# Designing a minibinder for a Methylobacterium DUF6894 protein

The target is a DUF6894 family protein from Methylobacterium, possibly a single domain of it. The site spans a helix, neighbouring strands and loops, with both hydrophobic and acidic side chains. A 78-residue minibinder meets it mainly through its first helix.

Target sequence: MEVHMICRFYFDLADGHTAIQDEEGVEADNYDQALRQASAEIDAMHVRGEMAGIAPYWQLVIRDENGTILSSIPLS

Starting binder: SLLALLESMQSRFRPIYALKILRQGAKRRERRKRAEEEGEDVEEVEEEFEEKEEELKEIYREVEEIFDEIREYLEALQ

Backbone model:
């Protein structure tokens, strides 16, 4: 039986000038799962209208436990 | 100006709320997955998260209403 590694990823908010760092993080099996989860939730928030009023320059920055920036995706 | 300050505060509040909702959703999916694997009562787990999500939505609504009320007051002073 393979050992499943649980990884922690951080979702920071950035507007191009400042960043609001995620201190808690989210557990996921790997980066691909973390990205899919974040993308799916962002899509769902758009459908629910919860992204209304958020400026188009905000980015969700995915970072690993070592502080390495893995990707950046738009919130809107 | 006070109007500019208010807009600055509101513009930062909205993405922070979005992050909180995003993190709640991720936690909900992870907790549901564990409940299914361990044979826990999934409906009870979902109910707990629905309550937390409703609390967050109510707070967001109330804060946005406060911003709207303050804006109307400041605009009336001009």

All structures and mutation effects here come from computational prediction, not measurement. Each mutant is built on the incumbent, the best design so far, and compared with it.

## 1. p.Arg23Glu/p.Arg29Met

Binder Arg23 forms salt bridges with target Asp22 and Glu24, and binder Arg29 with target Glu41. As modelled, this mutant is a large loss for binding and is dropped. No reliable complex emerges. Glu23 would face acids with its own negative charge and Met29 cannot form a salt bridge, so lost charge pairing is the likely cause.

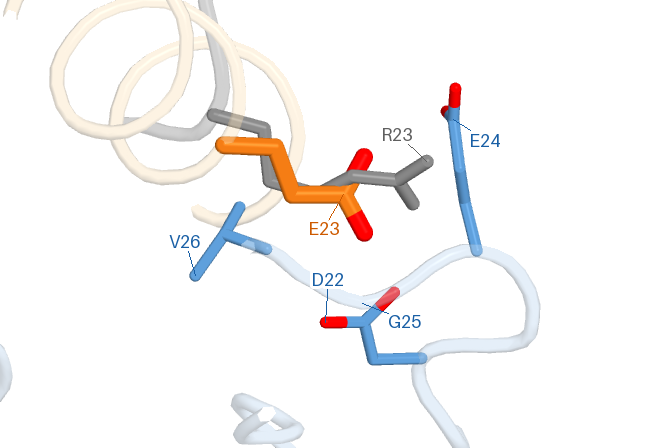
Close-up of p.Arg23Glu with target Asp22, Glu24 and Val26, showing the old side chain in gray, the new in orange and target residues in blue. Each close-up shows one of several predicted models, with close polar atoms joined by dashes; the discussion ignores those that don't recur across predictions.

## 2. p.Arg14Ser/p.Leu22Tyr

Binder Arg14 hydrogen-bonds to the backbone of target Gly53 and touches Ile54, while binder Leu22 rests against target Phe11, Glu41 and Ile42. The model expects binding to fall, and the incumbent stays. The binder's placement becomes uncertain. Serine may be too short to reach the loop, or tyrosine's hydroxyl may be poorly accommodated among largely hydrophobic neighbours.

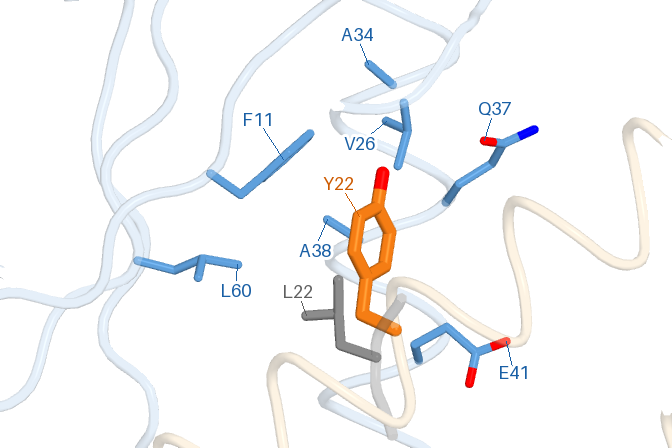
Close-up of p.Leu22Tyr with target Phe11, Ala38, Glu41 and Leu60.

## 3. p.Arg14Lys/p.Pro15Ser

Binder Arg14 contacts target Gly53 and Ile54, and binder Pro15 lies against target Trp58. The mutant's predicted grip is about as tight as before, so it is not adopted. The binder shifts: Lys14 finds no lasting partner, Ser15 meets target Ile54, and Arg12 engages target Asp15 and Thr18. These gains may offset lost contacts, including the salt bridge from binder Arg23 to target Asp22.

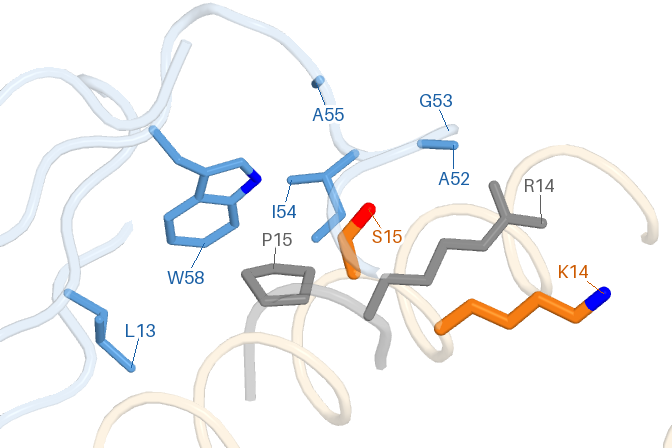
Close-up of p.Arg14Lys/p.Pro15Ser with target Gly53, Ile54 and Trp58.

## 4. p.Arg12Trp/p.Ala26Glu

Binder Arg12 only grazes target Asp15, Thr18 and Ile20, and binder Ala26 touches target Val26. Applied to the incumbent, the pair is predicted to disfavor binding and is discarded. With no dependable structure, the cause is open. Glu26 would press a charge against a hydrophobic residue on an already acidic surface, though the bulky tryptophan could also contribute.

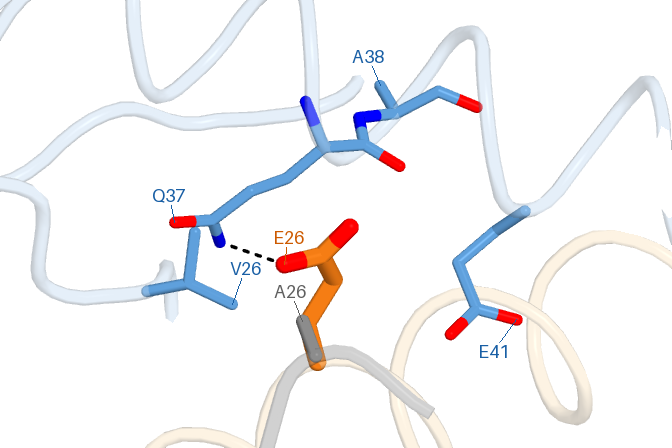
Close-up of p.Ala26Glu with target Val26, Gln37, Ala38 and Glu41.

## 5. p.Ile21Pro/p.Lys27Ile

Binder Ile21 leans on target Met45, and binder Lys27 pairs with target Glu24. In summary, the prediction is a setback, and the incumbent stands. The model cannot place this binder with confidence. Proline lacks the backbone hydrogen needed in mid-helix and may distort the binding face, while isoleucine gives up a salt bridge.

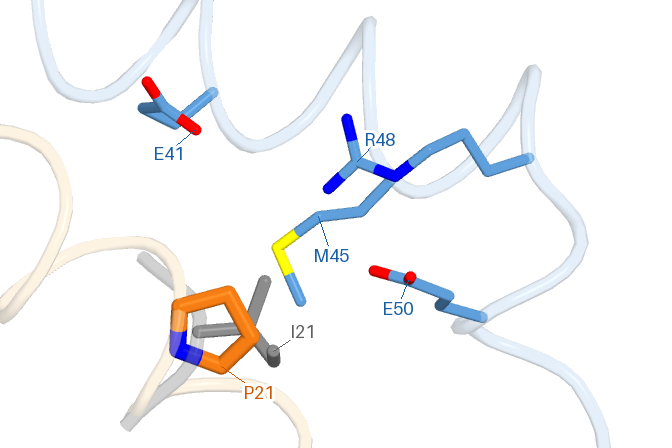
Close-up of p.Ile21Pro with target Glu41, Met45, Arg48 and Glu50.

## 6. p.Ile21Met/p.Glu30Asp

Binder Ile21 contacts target Met45, while binder Glu30 sits against the like-charged target Glu27. This mutant's computed binding is on par with that of the incumbent, which is retained. Met21 still reaches target Met45, and Asp30 remains near target Glu27. Both mutations preserve the local chemistry, probably explaining why little changes.

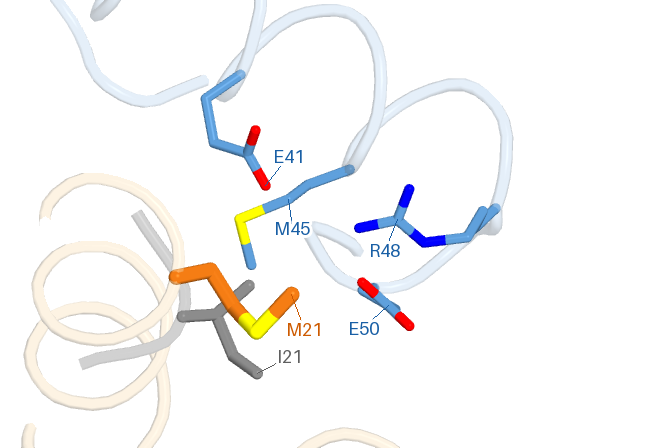
Close-up of p.Ile21Met with target Glu41, Met45, Arg48 and Glu50.

## 7. p.Ser11Gln/p.Ala26Val

Binder Ser11 brushes target Trp58, and binder Ala26 contacts only target Val26. As modelled, the mutant is a large gain for binding and becomes the incumbent.

Binder Val26 nestles among target Phe11, Val26, Gln37 and Ala38, whereas Gln11 remains peripheral. Binder Leu22 also gains target Met45, and binder Glu30 no longer crowds target Glu27. Valine's two extra methyl groups plausibly fill a hollow between strand and helix, although neither mutation is tested alone.

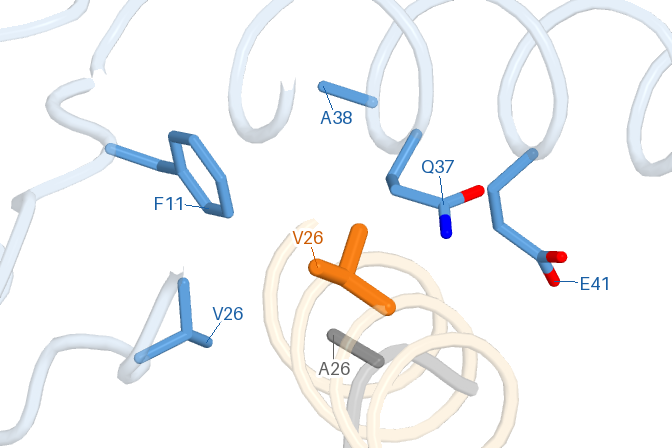
Close-up of p.Ala26Val with target Phe11, Val26, Gln37 and Ala38.

## 8. p.Leu22Phe/p.Lys57Leu

Binder Leu22 now sits among target Ala38, Glu41, Ile42, Met45 and Leu60. Lys57, on the binder's second helix, skims target Glu50. The model expects binding to hold, and the incumbent is unchanged. Phe22 adds target Phe11, but binder Leu19 and Val26 lose it, and Leu57 has no stable contact. The larger ring seems to redistribute packing without improving it.

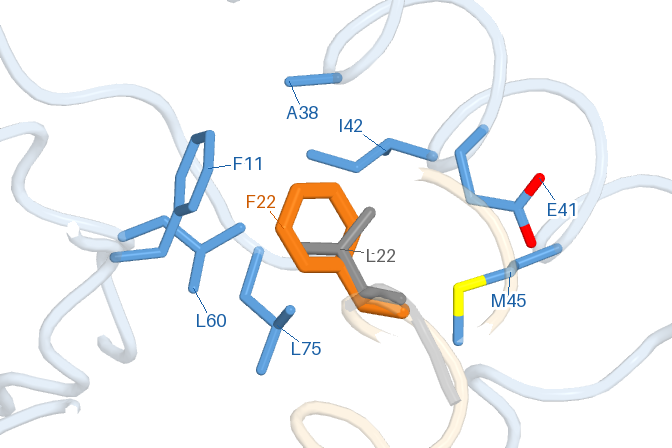
Close-up of p.Leu22Phe with target Phe11, Ile42, Met45 and Leu60.

## 9. p.Pro15Tyr/p.Ala18Phe

Binder Pro15 rests on target Trp58, and binder Ala18 lightly touches target Met45, Met51 and Ile54. The mutant's predicted grip is looser than before, so it is set aside.

Tyr15 hydrogen-bonds to target Trp58, and both rings pack widely, including against target Leu13 and Ile54. However, binder Arg14, Ile16 and Leu22 lose target Gly53, Ile20 and Ala38, respectively. Together the rings may prop the helix out of position.

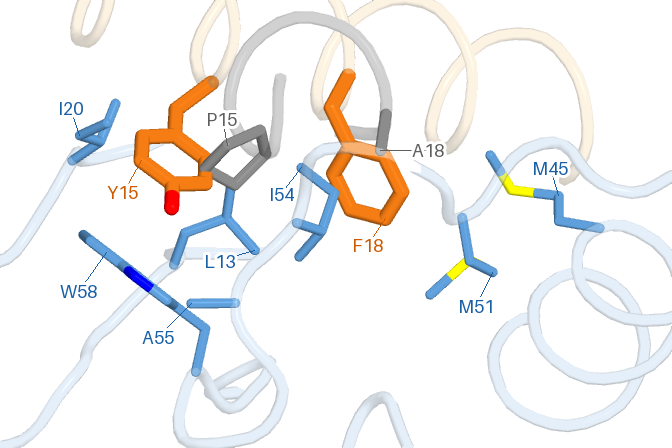
Close-up of p.Pro15Tyr/p.Ala18Phe with target Leu13, Met45, Ile54 and Trp58.

## 10. p.Ala18Met/p.Lys33Arg

Binder Ala18 only just reaches target Met45, Met51 and Ile54, while binder Lys33 pairs with target Asp29 and touches Gln33. Applied to the incumbent, these mutations are predicted to be binding-neutral and are not kept. Arg33 preserves lysine's contacts. Met18 reaches the same target residues as Phe18 did, suggesting room for a flexible side chain, though the contacts do not explain why the added packing brings no benefit.

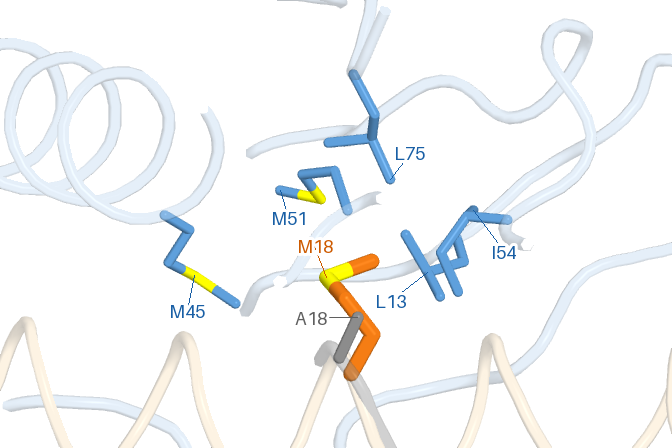
Close-up of p.Ala18Met with target Leu13, Met45, Met51, Ile54 and Leu75.

## 11. p.Arg23Lys/p.Arg29Asn

Binder Arg23 bridges target Asp22 and Glu24. Binder Arg29 lies along target Gln37 and Ala40 and pairs with Glu41. The computed result amounts to a neutral change, leaving the incumbent in place.

Lys23 keeps both salt bridges, while Asn29 loses its bridge and makes only slight contact. The charge at binder position 29 thus appears dispensable here, pointing to the reversal at 23 as the likelier problem in mutant 1.

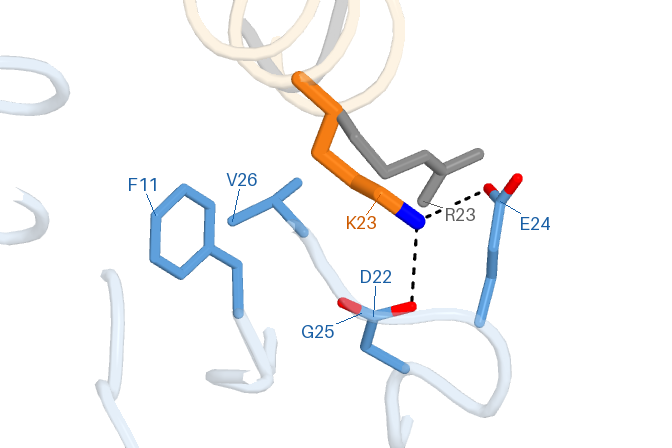
Close-up of p.Arg23Lys with target Asp22, Glu24 and Val26.

## 12. p.Lys27Arg/p.Glu30Pro

Binder Lys27 pairs with target Glu24 and touches Val26, while binder Glu30 contacts target Ala28. This mutant's modelled binding is weaker than the incumbent's, and it goes no further. Arg27 retains target Val26 but not the salt bridge, Pro30 meets target Asp29 and Gln33, and binder Arg29 loses target Gln37 and Ala40. Proline may bend the helix enough to displace its neighbours.

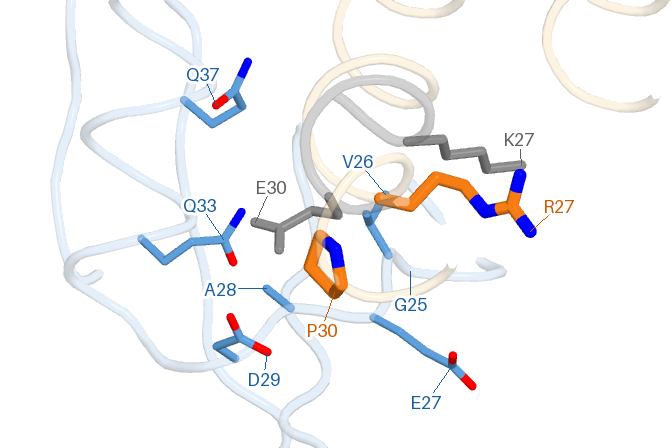
Close-up of p.Lys27Arg/p.Glu30Pro with target Val26, Ala28, Asp29 and Gln33.

## 13. p.Leu6Phe/p.Glu30Arg

Binder Leu6 has no consistent target partner, and binder Glu30 touches target Ala28. The prediction is essentially no change in binding, so the incumbent remains. Phe6 also stays out of the interface. Arg30 pairs with target Asp29 and hydrogen-bonds to target Gln33, but binder Lys33 loses both partners. One basic residue apparently just takes over from another.

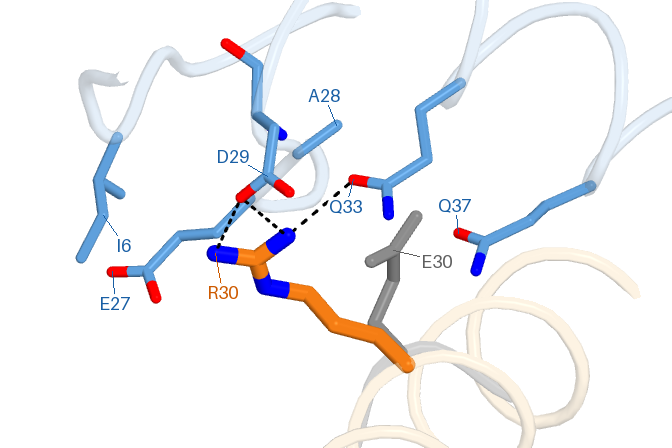
Close-up of p.Glu30Arg with target Glu27, Ala28, Asp29 and Gln33.

## 14. p.Leu19Phe/p.Arg29Leu

Binder Leu19 lies against target Phe11 and Leu13, and binder Arg29 contacts target Gln37, Ala40 and Glu41. The model expects binding to fall sharply, and the mutant is dropped.

Phe19 keeps leucine's partners and adds target Asp22, Leu29 retains only target Gln37, and binder Arg23 loses packing against target Glu24 and Gly25. Since mutant 11 tolerates losing the Glu41 bridge, crowding by Phe19 is a reasonable suspect, though leucine may also suit the polar surroundings of position 29 poorly.

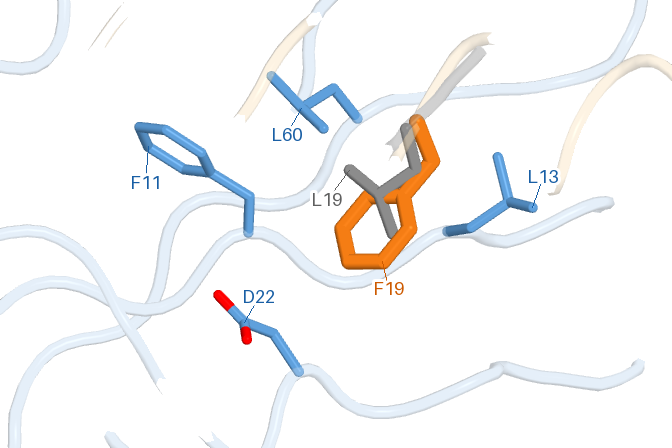
Close-up of p.Leu19Phe with target Phe11, Leu13, Asp22 and Leu60.

## 15. p.Leu19Gln/p.Lys27Arg

Binder Leu19 makes nonpolar contact with target Phe11 and Leu13, while binder Lys27 engages target Glu24 and Val26. The mutant's predicted grip is tighter than before, and it becomes the incumbent.

Gln19 hydrogen-bonds to the backbone of target Phe11 and Ile20, which leucine's side chain cannot do. Arg27 keeps lysine's contacts and bonds to the backbone of target Gly25, despite approaching the positive target Arg8. These backbone bonds probably underlie the gain, though the credit cannot be divided. Arginine's fit here also strengthens the suspicion against proline in mutant 12.

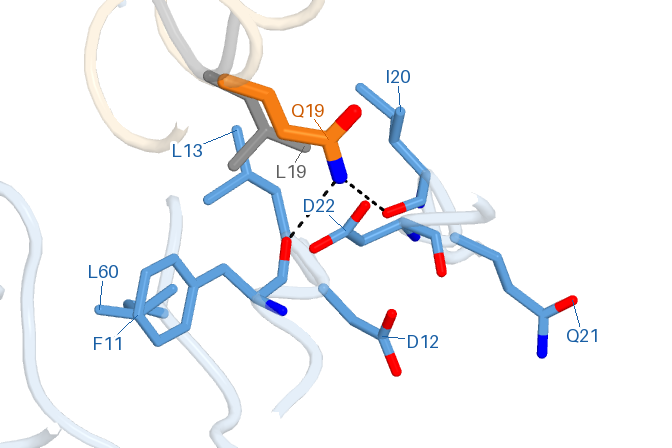
Close-up of p.Leu19Gln with target Phe11, Leu13, Ile20 and Asp22.

## 16. p.Tyr17Arg/p.Ile59Pro

Neither Tyr17, on the binder's first helix, nor Ile59, on its second, contacts the target consistently. Applied to the incumbent, the pair is predicted to favor binding and is carried forward. Arg17 grazes target Glu50 and Ala52, Pro59 has no lasting contact, and binder Ile21 gains target Glu50. Extra positive charge near that acid may help, but such light contacts do not really explain the result.

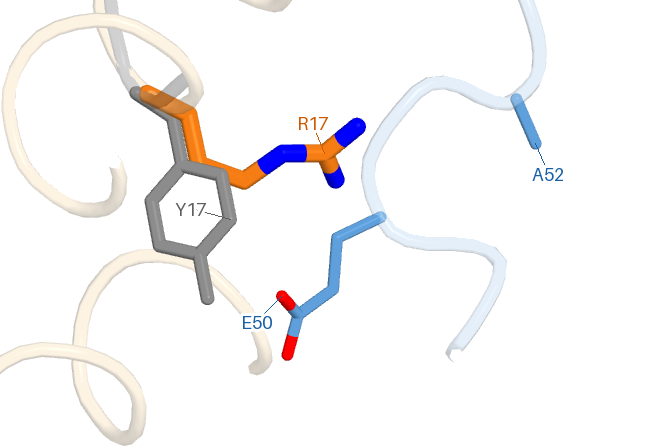
Close-up of p.Tyr17Arg with target Glu50 and Ala52.

## The resulting design

The overall best is mutant 16, carrying p.Ser11Gln/p.Tyr17Arg/p.Leu19Gln/p.Ala26Val/p.Lys27Arg/p.Ile59Pro. It is predicted to bind far better than the starting design, with a confidently modelled interface.

Final binder: SLLALLESMQQRFRPIRAQKILRQGVRRRERRKRAEEEGEDVEEVEEEFEEKEEELKEPYREVEEIFDEIREYLEALQ

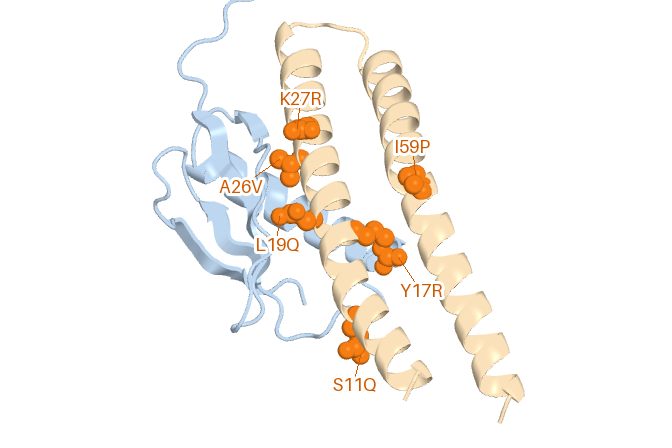
The whole final complex, with the target in pale blue, the binder in pale orange and side chains that differ from the start as orange spheres.

## What the target wants from a binder

The predictions favor an unbroken helix with a hydrophobic centre: valine at binder position 26 against target Phe11, Val26 and Ala38, leucine or phenylalanine at 22 against target Ile42, Met45 and Leu60, and isoleucine or methionine at 21 against target Met45. Beside it, they favor glutamine at binder position 19 and arginine at 27 to hydrogen-bond with the target backbone. Basic residues at binder positions 23, 27 and 33 complement target Asp22, Glu24 and Asp29, while position 29 accepts arginine or asparagine.

The combinations they disfavor include an acid at binder position 23 or 26, proline at 21 or 30, phenylalanine at 19, tyrosine at 22, a hydrophobic residue at 27 or 29, and rings at both 15 and 18. Because every mutation is tested with a partner, these assignments remain inferences.